Substitutions in a nanobody directed at a DUF4440 protein

The target is a DUF4440 domain-containing protein from Actinomycetes, possibly a single domain of it: MTLPDTLSTSEIDELEDRRYAAMVDADLDALEELLSDDVRYAHSNASVDSKASYLELLRNGTLVYHNLEHTTEAVVSRPGVVIVGGTMSGSIHMNGAAKTLNSRVAAVWVAEGERWRLLAFQPTPLPS

The starting nanobody, numbered sequentially along its chain, is: EVQLVESGGGLVQAGGSLRLSCVASGIDISDDVLAWYRQPPGNERDWVATIGPRRTNYADSVKGRFTVSRDNAKNTLYLQMNSLEPEDTATYYCWDAFDNIWGQGTLVTVSS

This is the structural model for those sequences.
């Protein structure tokens, strides 16, 4: 193992910033590196995508993120695992429909070989 | 009313080229997300390429041979198809991601 057993606060913030920026930019190469091959990516409508199906939505334009803001409220670290609790808000188009995102989120990062990768993402829509 | 109208399809020999056009009306395609899809005879509609404000993406089967572009002044999306193969034979559709609107399609036939 060539990675540390955990991440500092600044390191996880950099990973999260990079992931959200890649989502807005539809930067598939960056997301390929940031996402675990085993990722379970949940959406605010309770649907779940694999890495391949999530990337395909961005690739073909079915899912477009126009802007995203995110906050970190809590970080829980264990050897090889970091859980980020926070919020995510912004505007998207999904399947030809404009939608607003406003959710409390959990993001699970794991050490895999030489990289830390997102293994799970779970939003819970905030009350309006 | 929003409409997308494709043109430029036809019969072409393998190895040849065609440029498809998709003229939009009722929307401004600047900064839009637009795509090309194709439906081979007797098959499902397959994604070909998508152009967004920052990035352009292609299906692996067409990467390096096809180029999507747009001309905002003419409100037109293009698909330049080079090195055409018989497997590229299909009806080609343009799609607007923001309004979920499809064109009527234009037929491309690539002969051996």
């Amino acid at each position: 193992m060539t990675l540390p057993d955990t991440l500092s606060t600044s390191e996880i913030d950099e990973l999260e910033d990079r992931r959200y920026a890649a989502m807005v930019d539809a930067d598939l190469d960056a997301l390929e590196e940031l996402l675990s091959d085993d990722v379970r990516y949940a959406h605010s409508n309770a649907s779940v995508d694999s890495k391949a199906s999530y990337l395909e939505l961005l690739r073909n334009g079915t899912l477009v993120y126009h802007n995203l803001e995110h906050t970190t409220e809590a970080v829980v670290s264990r050897p090889g695992v970091v859980i980020v609790g926070g919020t995510m808000s912004g505007s998207i188009h999904m399947n030809g429909a404009a939608k607003t995102l406003n959710s409390r989120v959990a993001a699970v990062w794991v050490a895999e070989g030489e990289r830390w990768r997102l293994l799970a993402f779970q939003p819970t829509p905030l009350p309006s | 009313e929003v409409q997308l109208v494709e043109s430029g399809g036809g019969l072409v020999q393998a190895g040849g080229s065609l440029r498809l056009s998709c003229v939009a009306s009722g929307i401004d395609i600047s900064d839009d997300v637009l795509a090309w899809y194709r439906q081979p005879p007797g098959n499902e509609r397959d994604w070909v390429a998508t152009i967004g404000p920052r990035r352009t993406n292609y299906a692996d089967s067409v990467k390096g041979r096809f180029t999507v572009s747009r001309d905002n002044a003419k409100n037109t999306l293009y698909l330049q198809m080079n090195s055409l193969e018989p497997e590229d034979t299909a009806t080609y559709y343009c799609w607007d991601a923001f309004d979920n609107i499809w064109g009527q399609g234009t037929l491309v036939t690539v002969s051996s």

All structures and binding outcomes here come from prediction rather than from experiment.

The first mutant changes arginine 55 to tryptophan in CDR2 and ranks higher than the starting design. Arg55 forms a salt bridge with target Asp27 and a hydrogen bond to the backbone of Asp25. Tryptophan gives up both and lies against Asp25 and Ala26, suggesting that a broad ring can be worth more here than a charge pair. This mutant becomes the reference, the best design so far and the basis for further substitutions.

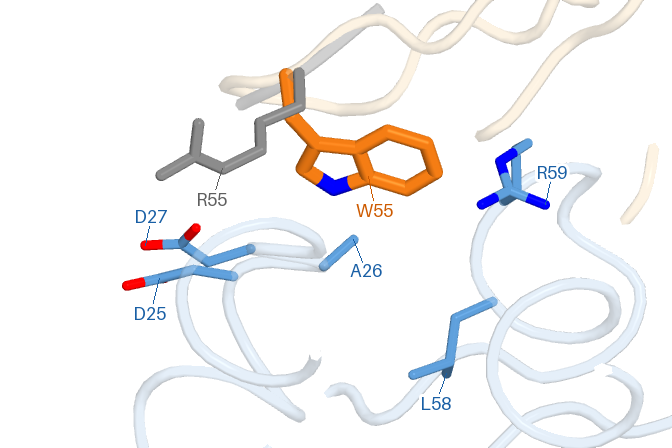
Arginine 55 to tryptophan near target Asp25, Ala26 and Asp27, with the old side chain gray, the new one orange and target residues blue. The close-ups each come from a single predicted structure, whose polar contacts are dashed; the discussion ignores those that don't recur across predictions.

Combining valine 33 to asparagine, tryptophan 55 to leucine and tryptophan 95 to histidine gives a far poorer predicted binder, with no reliable placement on the target. In the reference, Val33 of CDR1 meets target Val64 and Trp95 of CDR3 covers Gly61. Lost nonpolar surface is a plausible cause, but no single substitution can be blamed.

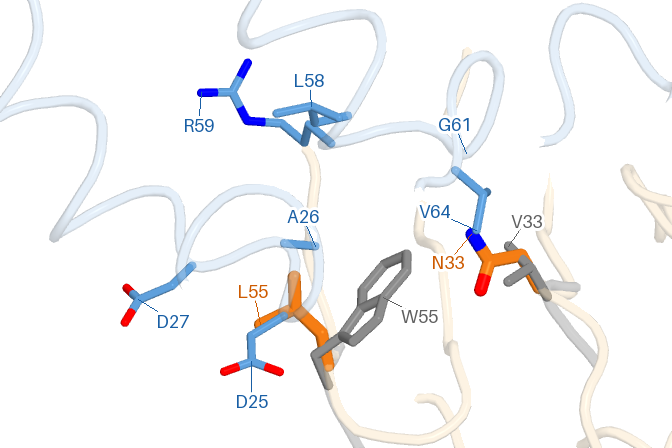
Tryptophan 55 to leucine and valine 33 to asparagine, overlaid on the reference pose near target Asp25, Ala26 and Val64.

A mutant with threonine 50 to arginine, tyrosine 58 to histidine and phenylalanine 98 to valine ranks far lower, and its orientation is uncertain. It replaces both Thr50, which hydrogen-bonds to the backbone of target Arg59 and Asn60, and Phe98, which rests on Val64, His66 and His93. The nanobody's Tyr58 only grazes Arg59.

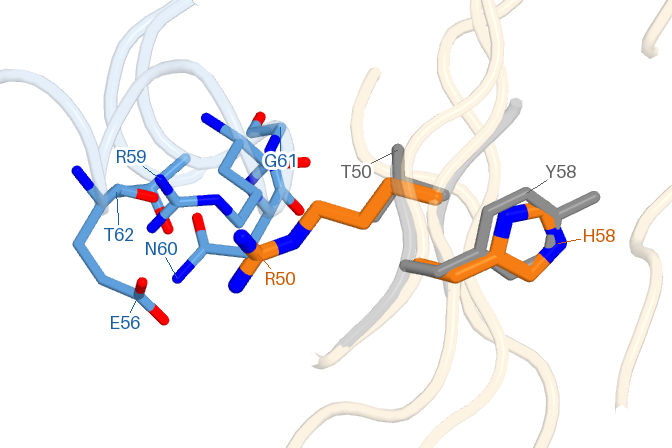
Threonine 50 to arginine and tyrosine 58 to histidine, overlaid on the reference pose near target Arg59 and Asn60.

Glycine 52 to tyrosine, in CDR2, is predicted to be severely damaging. The glycine makes no steady contact, and the mutant yields no dependable complex. A large ring may be hard to accommodate among the present neighbors.

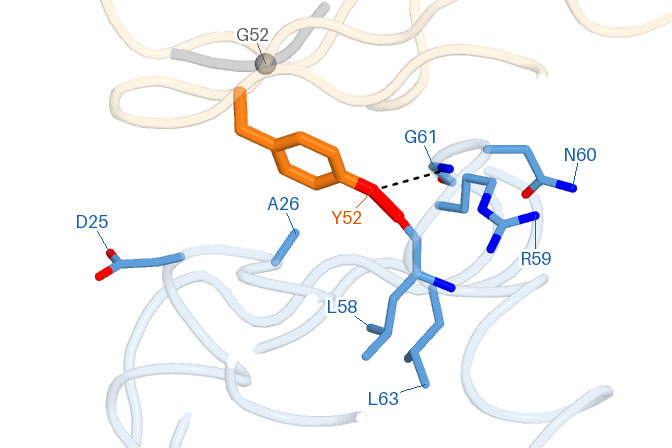
Glycine 52 to tyrosine near target Ala26, Leu58 and Gly61.

Glycine 52 to tyrosine together with tryptophan 55 to arginine and asparagine 57 to arginine is predicted to be tolerated, ranking about level with the reference, which stays. Tyr52 now lies on target Ala26 and hydrogen-bonds to the backbone of Leu58, Arg59 and Gly61. Arg55 recovers the Asp27 salt bridge, and Arg57 reaches the Ala26 backbone. The effect of Tyr52 evidently depends on its surroundings.

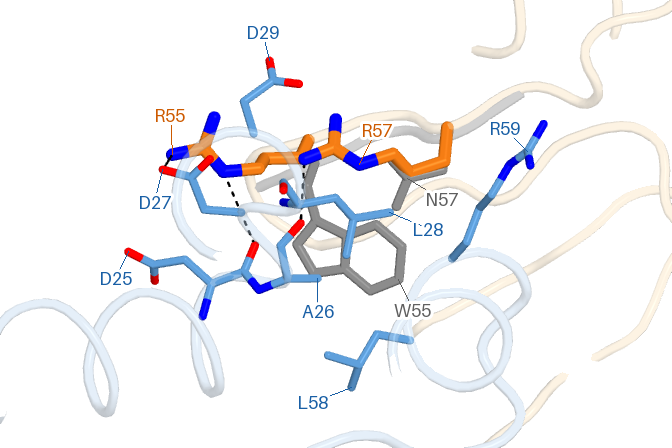
Asparagine 57 to arginine and tryptophan 55 to arginine near target Ala26, Asp27 and Leu28.

Predicted affinity falls with asparagine 100 to tyrosine in CDR3. The ring packs against target Asn95 and Gly96, which the asparagine only brushes, so the added contact does not explain the loss.

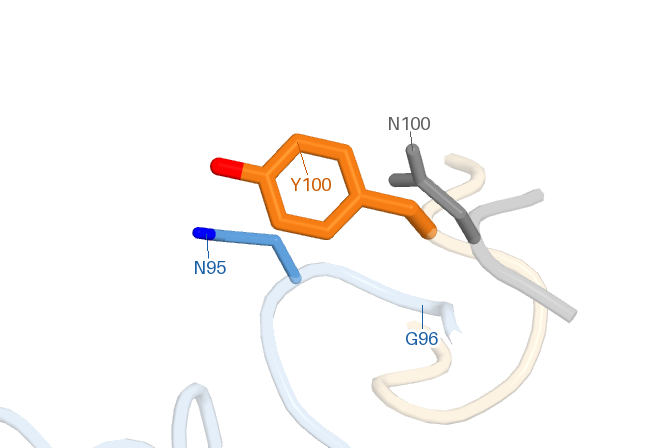
Asparagine 100 to tyrosine beside target Asn95 and Gly96.

With arginine 54 to isoleucine, phenylalanine 98 to leucine and asparagine 100 to glutamine, the nanobody ranks far worse and finds no convincing position. Isoleucine cannot reproduce the salt bridge from Arg54 to target Asp25, and leucine lacks the ring that meets His66 and His93. Their separate effects are unknown.

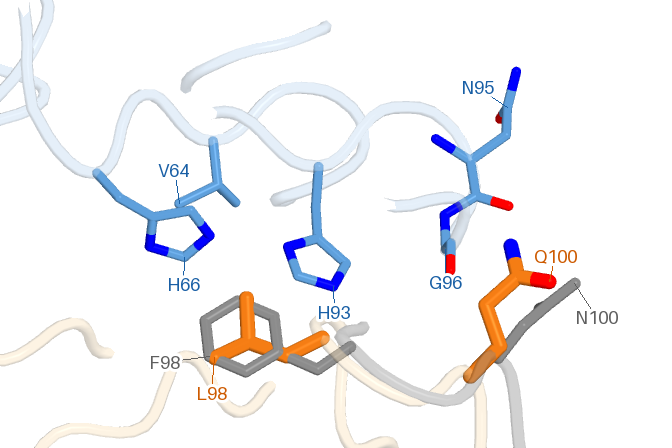
Phenylalanine 98 to leucine and asparagine 100 to glutamine near target Val64, His66, His93 and Gly96.

Alanine 97 to valine in CDR3 makes a poorer predicted binder. Like alanine, valine scarcely reaches target Gly61, while the nanobody's Thr50 and Trp95 lose their packing on Asn60 and Gly61, respectively. The branched side chain may push the surfaces apart.

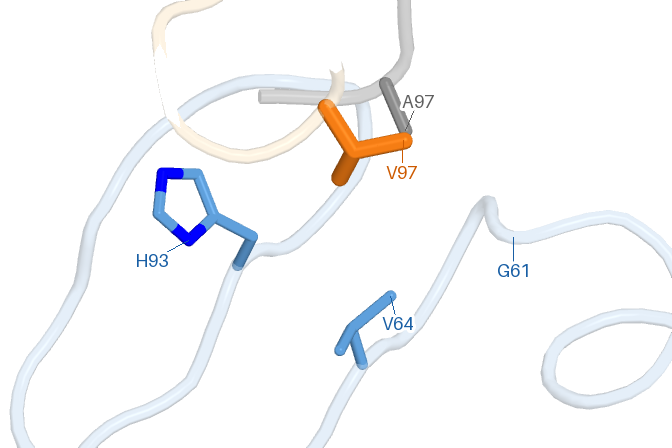
Alanine 97 to valine near target Gly61, Val64 and His93.

Predicted affinity falls sharply when valine 33 changes to leucine. No trustworthy complex emerges, although the side chain facing target Val64 remains hydrophobic. This contact probably depends on size and shape.

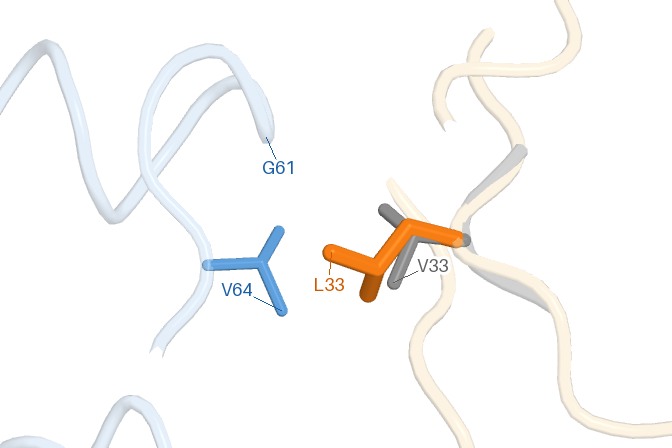
Valine 33 to leucine, overlaid on the reference pose near target Gly61 and Val64.

The combination of alanine 35 to serine, tryptophan 55 to serine and asparagine 100 to proline leaves the ranking essentially unchanged and is not retained. Ser35 in CDR1 gains a hydrogen bond to the backbone of target Asn60, and Pro100 sits against Gly96, but Ser55 makes little contact with Asp25 and Ala26. Gains and losses may cancel.

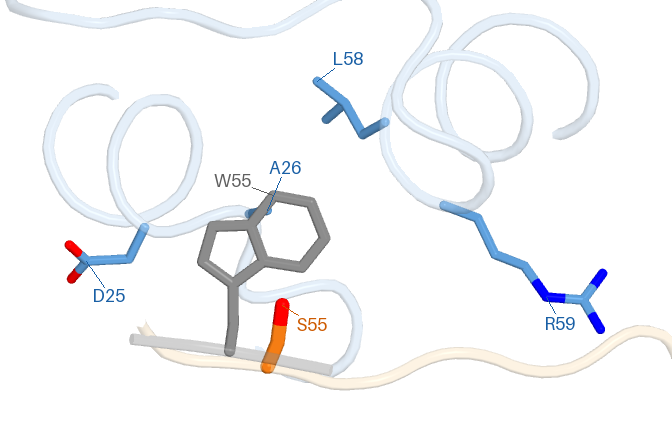
Tryptophan 55 to serine near target Asp25 and Ala26.

Asparagine 57 to tyrosine in CDR2 ranks far higher. Tyrosine keeps the packing against the target's helical Leu28 and Arg59 and adds hydrogen bonds to the backbone of Ala26 and Leu28. A ring tipped with a hydroxyl seems well suited to this mix of hydrocarbon and exposed peptide groups. The nanobody's Tyr58 and Asp60 also regain a backbone hydrogen bond and a salt bridge, respectively, to target Arg59. This mutant becomes the reference.

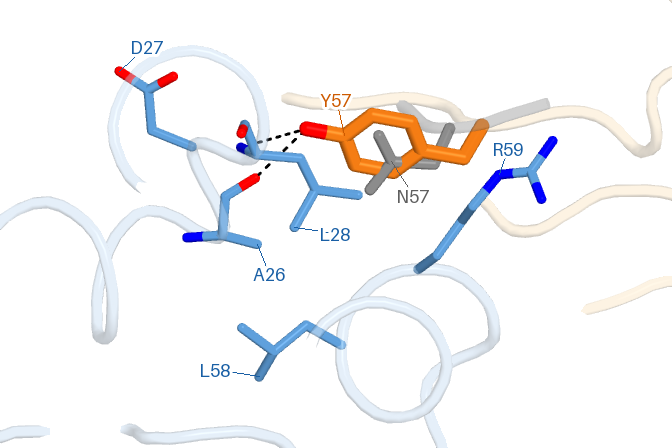
Asparagine 57 to tyrosine near target Ala26, Leu28 and Arg59.

Valine 33 to tyrosine produces a much poorer predicted binder that cannot be placed with confidence. As with leucine, the space beside target Val64 appears too tight for a larger residue.

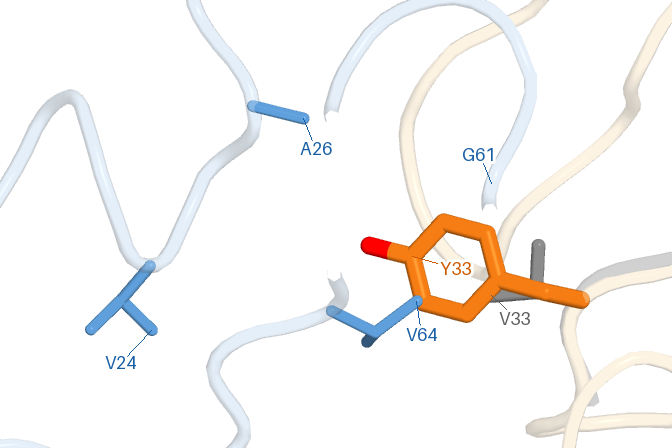
Valine 33 to tyrosine, overlaid on the reference pose near target Gly61 and Val64.

The mutant carrying alanine 97 to tyrosine ranks far lower, with no well-defined binding mode. Ala97 in the reference shares a backbone-to-backbone hydrogen bond with target Gly96. Bulk probably obstructs this close approach, in keeping with the valine result.

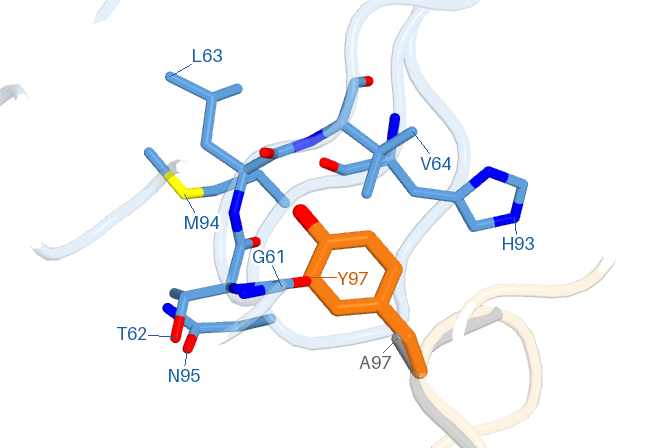
Alanine 97 to tyrosine, overlaid on the reference pose near target Gly61, Val64 and His93.

Together, glycine 52 to tyrosine, alanine 59 to threonine and phenylalanine 98 to serine are predicted to be advantageous, and all three enter the reference. Tyr52 packs against target Ala26 and Leu58 and hydrogen-bonds to the Leu58 backbone. The nanobody's Thr59, like the alanine, only skims target Arg59. Ser98 gives up the ring's packing but keeps its backbone hydrogen bond to His93. Elsewhere, Tyr37 and Trp55 gain hydrogen bonds to the backbone of target Asn60 and Asp25, respectively. The gain belongs to the combination.

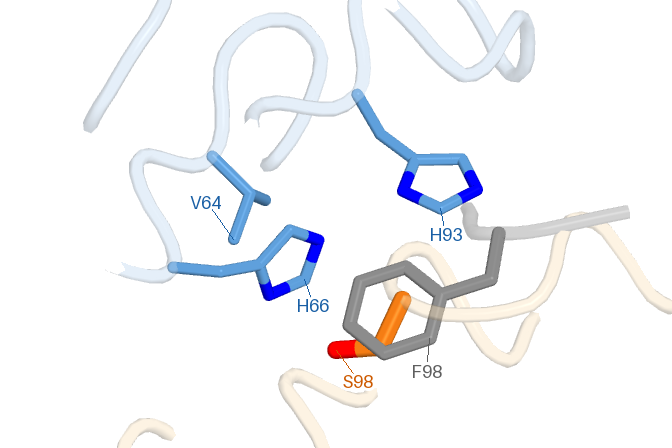
Phenylalanine 98 to serine near target Val64, His66 and His93.

Predicted affinity drops steeply with tryptophan 55 to arginine, tyrosine 57 to glutamate and serine 98 to tryptophan, and the complex is left unresolved. Two rings are removed from the patch spanning target Asp25 to Leu28, a negative charge is placed near its aspartates, and bulk is added beside His93. Any of these could contribute.

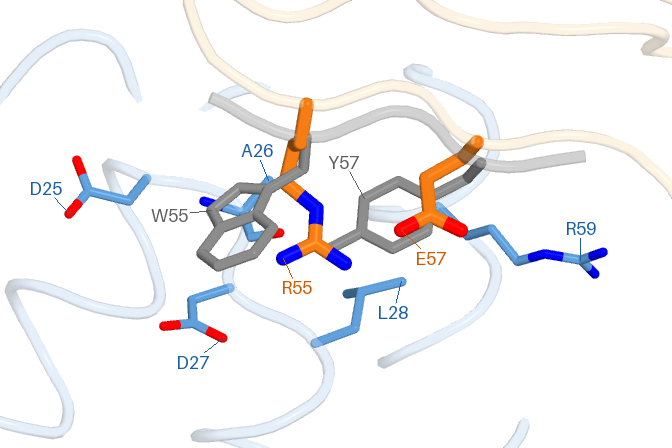
Tryptophan 55 to arginine and tyrosine 57 to glutamate near target Asp25, Asp27 and Leu28.

Tyrosine 52 to methionine ranks worse. Methionine still meets target Ala26 but loses both the packing and the backbone hydrogen bond at Leu58, which suggests that nonpolar bulk alone is insufficient.

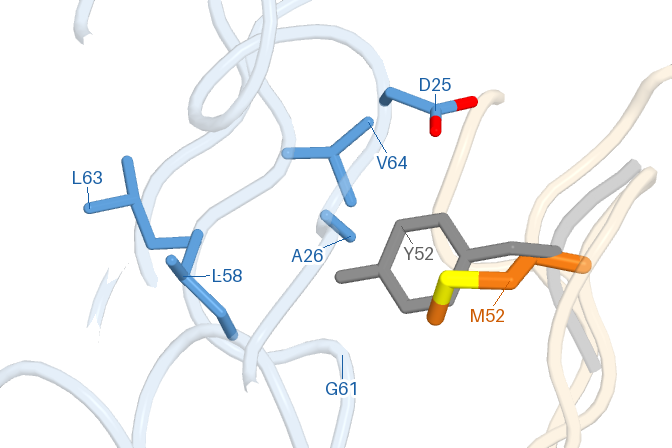
Tyrosine 52 to methionine near target Ala26 and Leu58.

Changing tyrosine 52 to histidine is likewise predicted to be damaging. Histidine keeps the Ala26 contact and the hydrogen bond to target Leu58, yet no longer packs against that residue, and the nanobody's Trp55 loses part of its contact with Asp25. The smaller ring may fill the site less well.

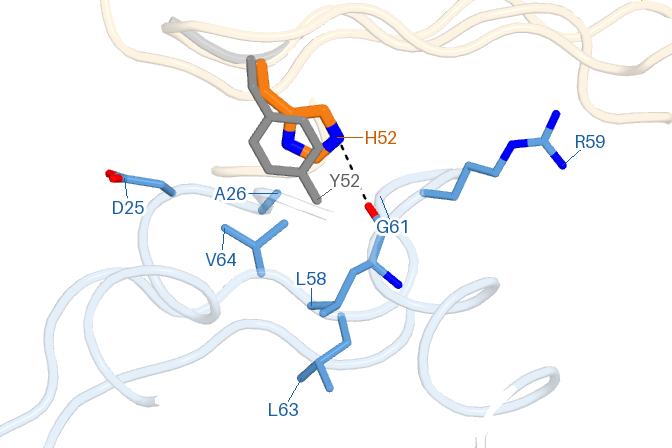
Tyrosine 52 to histidine near target Asp25, Ala26 and Leu58.

Tyrosine 57 to isoleucine ranks far below the reference and has no settled position on the target. Its side chain cannot hydrogen-bond to the backbone of target Ala26 and Leu28, a likely reason for the loss.

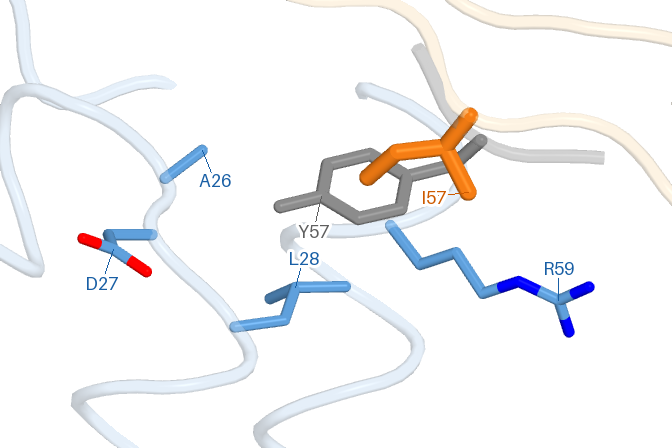
Tyrosine 57 to isoleucine near target Ala26, Leu28 and Arg59.

The best design overall is therefore the reference carrying Tyr52, Trp55, Tyr57, Thr59 and Ser98. It ranks far above the starting nanobody and has a confidently modeled interface: EVQLVESGGGLVQAGGSLRLSCVASGIDISDDVLAWYRQPPGNERDWVATIYPRWTYYTDSVKGRFTVSRDNAKNTLYLQMNSLEPEDTATYYCWDASDNIWGQGTLVTVSS

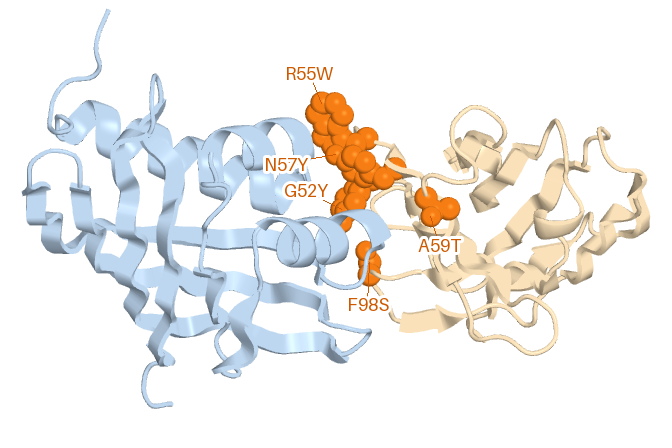
The final complex, with the target pale blue, the nanobody pale orange and the side chains that differ from the start as orange spheres.

For this target, the predictions favor aromatic CDR2 side chains that both pack and hydrogen-bond, largely to exposed backbone around Asp25 to Leu28 and Leu58 to Asn60. Tyrosine at nanobody position 57 has the strongest support, followed by tryptophan at 55. Tyrosine at 52 outranks methionine and histidine, but only suits certain sequence contexts. Arg54 pairs with target Asp25, while Tyr37, Trp47, Thr50, Tyr58 and Trp95 engage Arg59 to Gly61, although none of these is tested alone.

Elsewhere the predictions favor small side chains: valine at 33 against target Val64, and alanine at 97. Serine can serve at 98, where the backbone supplies the bond to target His93. They disfavor enlarging positions 33 and 97, placing tyrosine at 100, and exchanging the tyrosines at 52 and 57 for purely nonpolar residues.